The binder covered a surface of a GyrI-like domain-containing protein from Pseudoclavibacter made up of a largely hydrophobic helical face, neighbouring strands and a loop rich in prolines and acidic residues. The binder was a 116-residue nanobody, numbered sequentially along its chain rather than by an antibody scheme. All structures and binding effects were predicted from modelled interfaces, not measured.

Target sequence: MPETLPLPESPRQGVERFELAAVPLAVARYDNVSMGDLRTLFDTTFQAMGAAIGADKVHPAGPALAVYHGDPSQTFDVEIGFPVSESVREKIIVGDIAIQNSWLPAGPAAGATHLGSFDGLGESWGRLMQDVQDSGDAPGSMVEIYVTEPNPDMNPDDLRTDLIVSLAPRE

Starting nanobody: EVQLVESGGGLVQAGGSLGLSCSASGLQLILSTVGWYRQAPGKQREFVARISSGGSTKYADTVKGRFTISRDNAKNTVYLQMNSLKPEDTAVYYCSSARARFSNYWGQGTLVTVSS

This is the structural model for those sequences.
């Protein structure tokens, strides 16, 4: 069975616990960036990714996503891209961007669904991370999955973004 | 730098046809939902048509059966074919794109005037 993103058909109610499979990703990776850089990094990545997809070099198997590593209040690393049906064997260079293989982190995770505009993501992440902290779990990488393809005329309340944080195993 | 540029506007007689284009630079439309919107003088901007990245379309009731949206990903361009035009279709037509996070871009618009 091919590994796929853990996207329930309906939005999650509150914070849920589950196991992540190691889903292959095609991403551009950026190290030591800040929140102010993200718009440019998303634009640059999707330009390169669109070219690679149009050239049949990348085969998306689900919605776009971002994976954050490190403390978002400081500098952090980010991977931006798609789950794929075939792992990227060799880096694909588009202009200055390297598209490369990565993996969704396998193992225990907590997740919640954000319904609404992207401006509200911070509050939803805050609630998820508070739940993780209250449970005594050790958070790892943070995953944003952009489930709804936005359009300019949609009700923002219909935007769905699934939030997932990987967890270190409990003893 | 992301830019969306509309073209194809002009003056046309009622009952005629006109094709609009929306071309993108700095943005790959294959990953985006692209919409056409219009604003007549003194009115609010209204939805006309959209096409998703997967090719699914939606139309405003006022244009169904007369307008067709399509995309050519190789040319990074979205089209709006407008048939059976009416004076009520007179407006500035805008294309707009949306994609995942950090998404909304708008063109400057192209004027379509439909005369009696």
């Amino acid at each position: 069975m091919p590994e796929t993103l853990p996207l329930p058909e309906s939005p999650r109610q509150g914070v849920e616990r589950f196991e992540l499979a190691a889903v292959p990703l095609a991403v551009a990776r950026y190290d030591n960036v800040s929140m102010g850089d993200l718009r440019t990094l998303f634009d640059t990545t999707f330009q390169a990714m669109g070219a690679a997809i149009g050239a049949d070099k990348v085969h998306p198997a689900g919605p776009a996503l971002a994976v954050y590593h490190g403390d978002p209040s400081q500098t952090f690393d980010v991977e931006i891209g798609f789950p794929v049906s075939e792992s990227v064997r060799e880096k694909i260079i588009v202009g200055d961007i390297a598209i490369q293989n990565s993996w969704l982190p396998a193992g225990p995770a907590a997740g919640a669904t954000h319904l609404g505009s992207f401006d509200g993501l911070g509050e939803s992440w805050g609630r998820l991370m508070q739940d993780v902290q209250d449970s005594g779990d050790a958070p790892g990488s943070m995953v944003e999955i952009y489930v709804t393809e936005p359009n300019p005329d949609m009700n923002p309340d219909d935007l769905r973004t699934d939030l997932i944080v990987s967890l270190a195993p409990r003893e | 730098e992301v830019q969306l540029v509309e073209s194809g506007g002009g003056l046309v007689q009622a009952g005629g046809s006109l094709g609009l284009s929306c071309s993108a630079s700095g943005l790959q439309l294959i990953l985006s939902t692209v919409g056409w919107y219009r604003q007549a003088p003194g009115k609010q901007r209204e939805f006309v048509a959209r096409i998703s990245s997967g090719g699914s379309t939606k139309y405003a009731d006022t244009v169904k059966g007369r307008f067709t949206i399509s995309r050519d990903n190789a040319k990074n361009t979205v089209y709006l074919q407008m048939n059976s035009l009416k004076p009520e279709d007179t407006a500035v037509y805008y294309c707009s794109s949306a994609r995942a996070r950090f998404s909304n871009y708008w063109g400057q618009g192209t004027l379509v005037t439909v005369s009696s």

At the outset, the binder's CDR1 lay against the target's helix around Gly50, while CDR3 reached from Leu38 to Tyr146. CDR2 and the framework met the target's loop from Glu149 to Asp153. Each step edited the parent sequence, meaning the best design up to that point.

## Step 1: Arg101Asn

The Arg101Asn variant's predicted affinity sank below that of the parent sequence. In CDR3, Arg101 had lain against the target's Phe42, Phe118, Leu121 and Tyr146, hydrogen-bonding to Tyr68 and forming a salt bridge with Glu144. The variant could not be placed reliably, but a short, neutral asparagine presumably could neither span those hydrophobic residues nor pair with the acid. Arginine stayed.

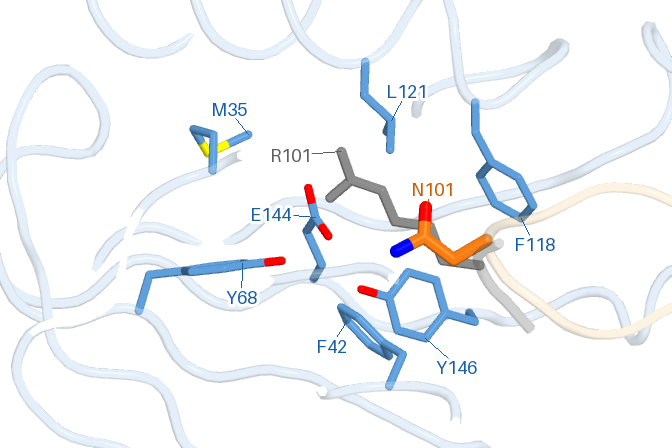
Arg101Asn near the target's Phe42, Tyr68, Glu144 and Tyr146, with the old side chain gray, the new one orange and target residues blue. These views use one predicted model apiece and draw its polar contacts as dashes; a bond that most other predictions lack is treated as absent in the text.

## Step 2: Phe102Gln

Versus the parent sequence, Phe102Gln was predicted to bind about equally well. This CDR3 phenylalanine had rested on the target's Leu38, Arg39 and Phe42, whereas glutamine hydrogen-bonded to Asp43. The binder's Arg99 also lost its packing on Asp43, and Arg101 its contact with Phe118. The polar gain may have offset these losses, and the edit was not kept.

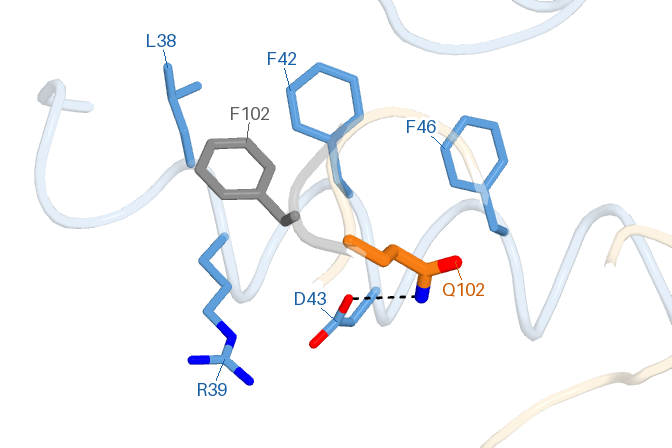
Phe102Gln beside the target's Leu38, Arg39, Phe42 and Asp43.

## Step 3: Ile30Val and Tyr105Gln

For binding the target, Ile30Val with Tyr105Gln was computed to be inferior to the parent sequence. Ile30 in CDR1 had touched the target's Gly50, and Tyr105 in CDR3 had hydrogen-bonded to Arg39 and Asp43. Both replacements were smaller and may have fallen short of those partners. With no trustworthy model of the complex and neither edit tested alone, the cause remained open. Both were dropped.

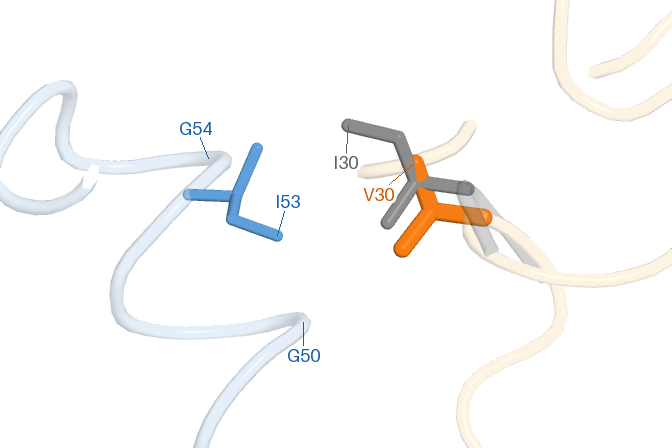
Ile30Val near the target's Gly50, Ile53 and Gly54.

## Step 4: Arg50Lys and Phe102Met

The modelled affinity of the Arg50Lys and Phe102Met variant fell below the parent sequence's. Arg50 in CDR2 had lain against the target's Asn151 and formed a salt bridge with Asp153, while Phe102 had covered Leu38, Arg39 and Phe42. The edits preserved positive charge and hydrophobicity, respectively, but changed shape. No dependable binding geometry emerged, and this step alone could not separate their effects. Neither was retained.

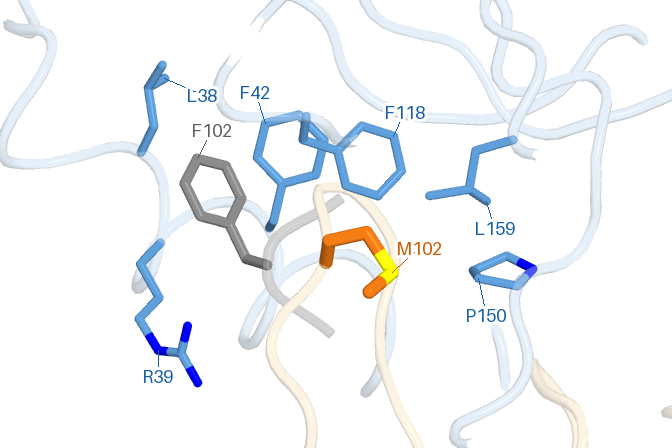
Phe102Met, with the variant laid onto the earlier pose, near the target's Leu38, Arg39 and Phe42.

## Step 5: Gln28Ser

Against the parent sequence, Gln28Ser was predicted to be the stronger binder. In CDR1, glutamine had touched the target's Gln47 and Gly50; serine touched only Gln47, and the binder's Arg101 lost contact with Phe118. These losses did not explain the improvement. Ser28 was carried forward.

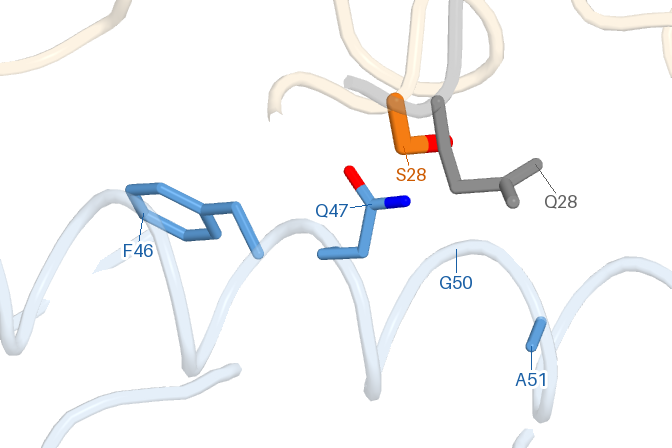
Gln28Ser beside the target's Gln47 and Gly50.

## Step 6: Ile30Arg

In modelled binding, Ile30Arg made the nanobody superior to the parent sequence. Isoleucine had reached only the target's Gly50, but arginine lay along Gly50, Ile53 and Gly54 and hydrogen-bonded to the Gly50 backbone. Glycines leave a helix backbone exposed, which likely suited a long side chain ending in hydrogen-bond donors. The binder's Arg101 also regained Phe118. Arg30 joined the parent sequence.

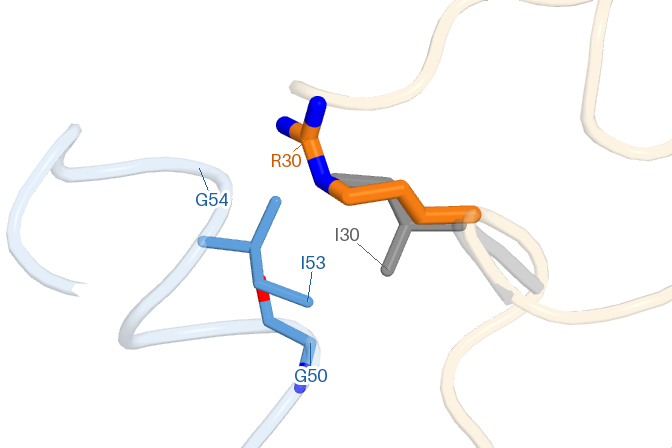
Ile30Arg against the target's Gly50, Ile53 and Gly54.

## Step 7: Arg99Tyr

The Arg99Tyr variant's expected affinity rose above that of the parent sequence. This CDR3 arginine had formed a salt bridge with the target's Asp43. Tyrosine hydrogen-bonded to both the side chain and backbone of Asp43, and settled against Phe42 and Phe46. Combining aromatic packing with a polar tip apparently outweighed the lost charge pair. In CDR1, Leu31 gained contact with the target's Ile53, while Arg30 and Thr33 gave up some contacts. Tyr99 was kept.

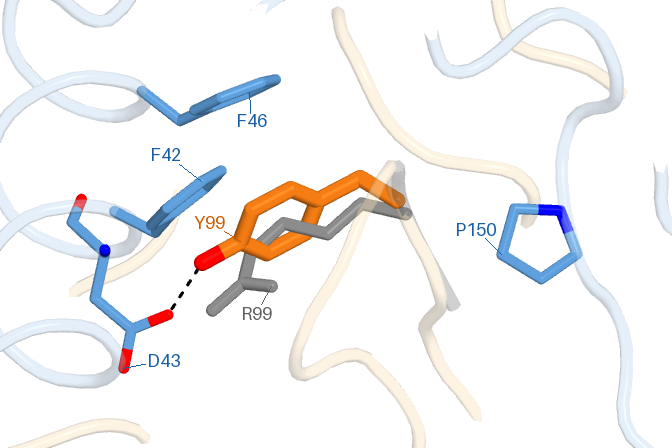
Arg99Tyr among the target's Phe42, Asp43 and Phe46.

## Step 8: Arg50Lys

Versus the parent sequence, Arg50Lys alone was predicted to be a far weaker binder. Lysine kept a hydrogen bond to the target's Asn151 but lost the salt bridge with Asp153, and the binder's framework Tyr37 lost its hydrogen bond to that same aspartate. New packing elsewhere along the loop did not compensate. Arginine's broad, flat guanidinium group probably held Asp153 in a way lysine's amine could not, which may also account for step 4. Arg50 remained.

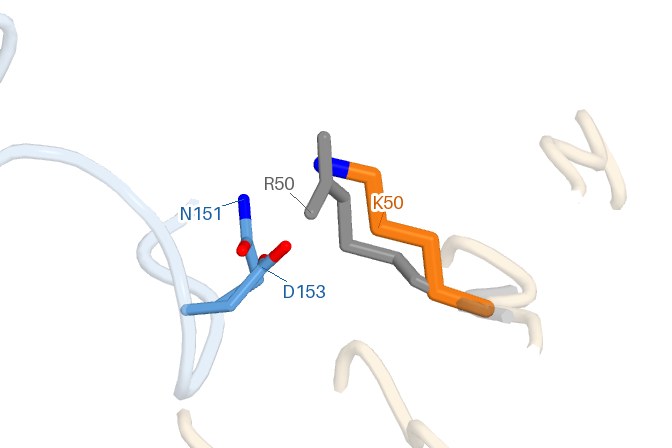
Arg50Lys beside the target's Asn151 and Asp153.

## Step 9: Asn104Phe and Tyr105Leu

For predicted binding, Asn104Phe with Tyr105Leu left the nanobody far inferior to the parent sequence. In CDR3, Asn104 had only grazed the target's Pro152, while Tyr105 had hydrogen-bonded to Arg39 and Asp43. Leucine's side chain cannot make those bonds, and phenylalanine may have crowded the loop. The variant's placement was too uncertain to check either idea, and both edits were discarded.

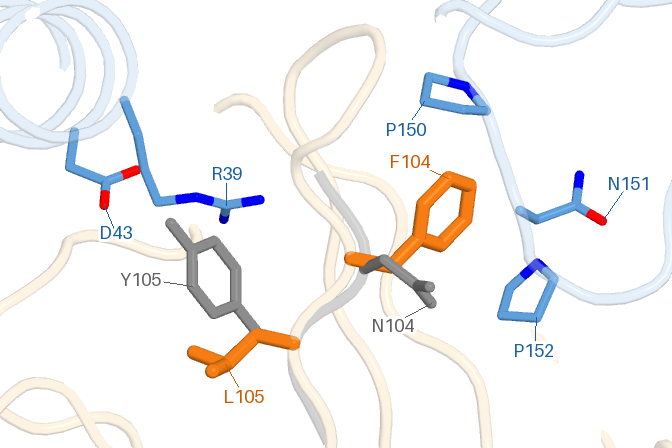
Asn104Phe and Tyr105Leu, with the variant laid onto the earlier pose, near the target's Arg39, Asp43 and Pro152.

## Step 10: Ser32Ala

The Ser32Ala variant's computed affinity stayed about level with the parent sequence's. Either residue at this CDR1 position merely brushed the target's Glu149, so the hydroxyl seemingly contributed little. The binder's Leu31 slipped off Ile53 without evident cost. Serine was retained.

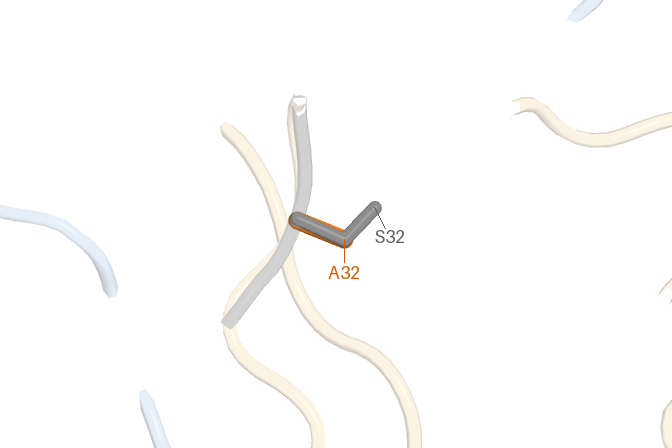
Ser32Ala, with no target residue close enough to be drawn.

## Step 11: Gly54Ser

Compared with the parent sequence, Gly54Ser was expected to be an equally good binder. This CDR2 glycine had scarcely met the target's Glu149, and serine made no lasting contact. The position seemed too peripheral for a small addition to matter, and glycine stayed.

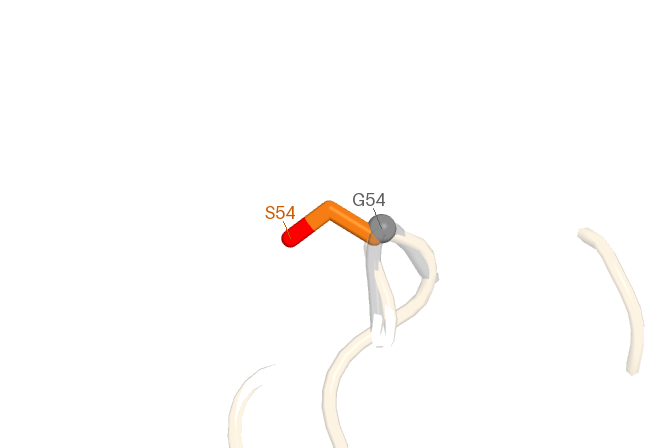
Gly54Ser, with no target residue near enough to appear.

## Step 12: Val34Thr and Asn104Gly

In predicted binding, Val34Thr with Asn104Gly made the nanobody far superior to the parent sequence. Position 34 in CDR1 had no persistent target contact before or after, and Gly104 gave up asparagine's faint touch on the target's Pro152.

Elsewhere, the binder's Gly26 backbone gained a hydrogen bond to Gln47, and Thr33 recovered its packing on Asn151 and its hydrogen bond to the Pro150 backbone. Arg101 lost Leu121, and Trp106 lost Pro152. The edits may have let the binder's loops settle differently, but neither could be credited individually. Both were carried forward.

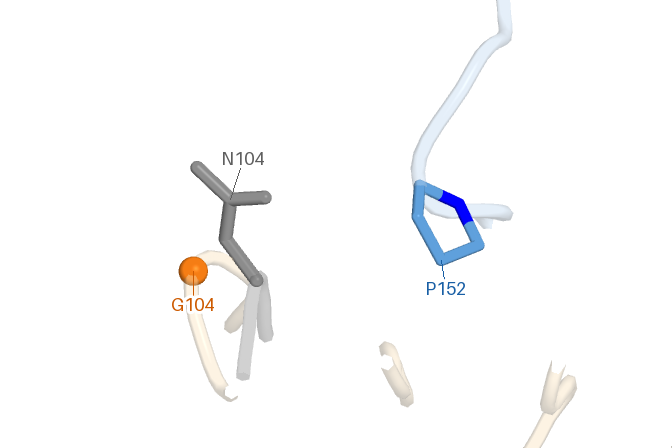
Asn104Gly near the target's Pro152.

## Step 13: Leu31Tyr and Ser53Asn

With Leu31Tyr and Ser53Asn, modelled affinity sank far below that of the parent sequence. Leu31 in CDR1 had nestled among the target's Phe46, Met49, Gly50, Ile53 and Phe82. Ser53 in CDR2 had hydrogen-bonded to Glev149 through both backbone and side chain. Larger residues could have disturbed either close fit, but no credible complex was obtained to show which. Both edits were rejected.

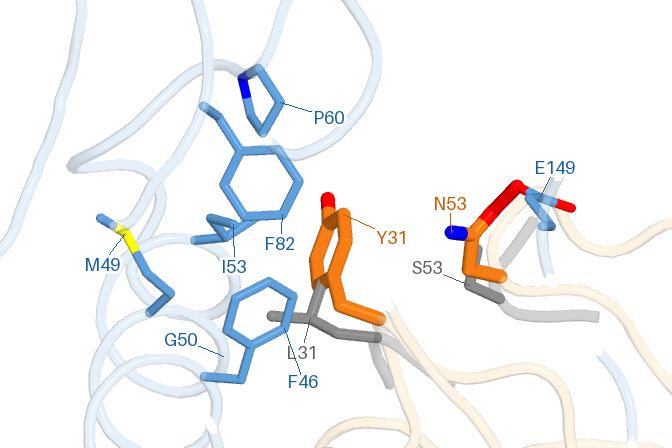
Leu31Tyr and Ser53Asn with the target's Phe46, Met49, Ile53, Phe82 and Glu149.

## Step 14: Tyr99Ile

Versus the parent sequence, Tyr99Ile was predicted to be the weaker binder. Isoleucine still touched the target's Phe46 but lost tyrosine's packing on Phe42 and its hydrogen bonds to Phe42 and Asp43. The binder's Gly26 and Arg30 also lost their hydrogen bonds to the helix, although Arg101 regained Leu121 and Trp106 regained Pro152. Together with step 7, this suggested that the site rewarded a ring and a polar tip in combination. Tyr99 stayed.

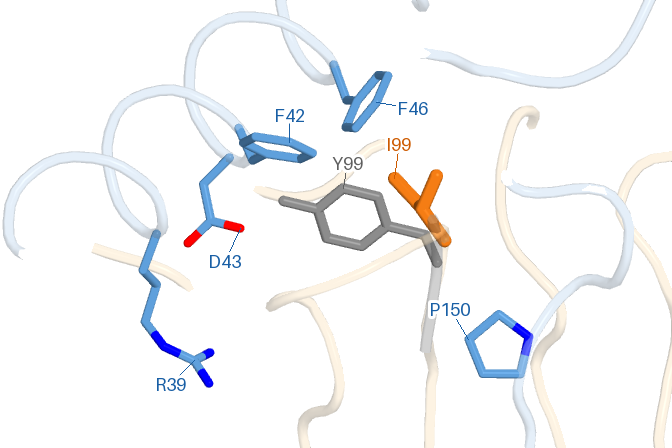
Tyr99Ile beside the target's Phe42, Asp43 and Phe46.

## Step 15: Phe102Met

In computed binding, Phe102Met was on par with the parent sequence. Methionine covered the same target residues as phenylalanine, namely Leu38, Arg39 and Phe42, while gains and losses elsewhere appeared to balance. As in step 2, the ring seemed dispensable. Phenylalanine was left in place.

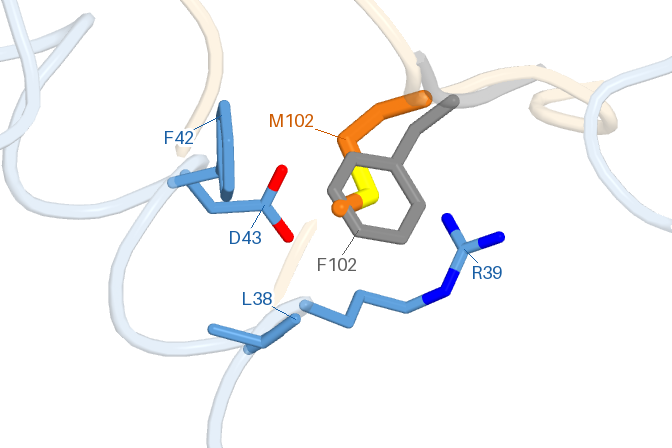
Phe102Met against the target's Leu38, Arg39 and Phe42.

The best design was that of step 12, carrying Gln28Ser, Ile30Arg, Val34Thr, Arg99Tyr and Asn104Gly. It was predicted to bind far better than the starting nanobody, with a confidently modelled interface.

Final sequence: EVQLVESGGGLVQAGGSLGLSCSASGLSLRLSTTGWYRQAPGKQREFVARISSGGSTKYADTVKGRFTISRDNAKNTVYLQMNSLKPEDTAVYYCSSAYARFSGYWGQGTLVTVSS

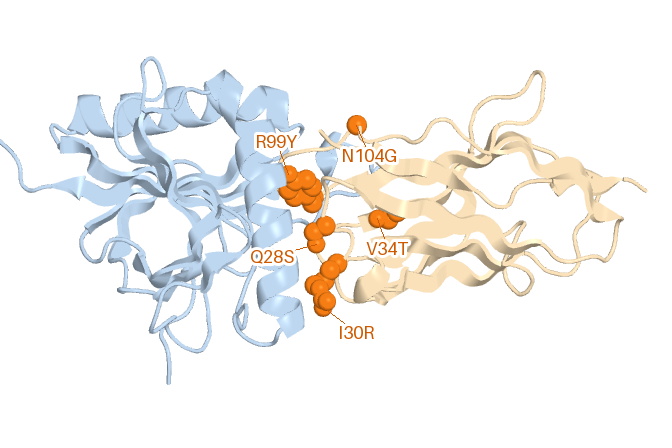
The final complex, with the target pale blue, the binder pale orange and side chains that differ from the start as orange spheres.

On the target's helical face, the predictions favored binder residues that combined packing with polar bonds: Tyr99 at Phe42, Asp43 and Phe46; Arg30 along the exposed backbone at Gly50; and Arg101 reaching past aromatic residues to Glu144. On the acidic loop, they favored Arg50, supported by Tyr37, holding Asp153. They also preferred serine at binder position 28 and the pairing of Thr34 with Gly104, for reasons the contacts left unclear.

The binder's hydrophobic Leu31, small polar Ser53 and hydrogen-bonding Tyr105 looked worth preserving, although they were changed only in paired edits. Positions 32, 54 and 102 tolerated the single edits tried. The predictions argued against shortening Arg101 to asparagine, replacing Tyr99 with a purely aliphatic residue, or treating lysine as a substitute for Arg50.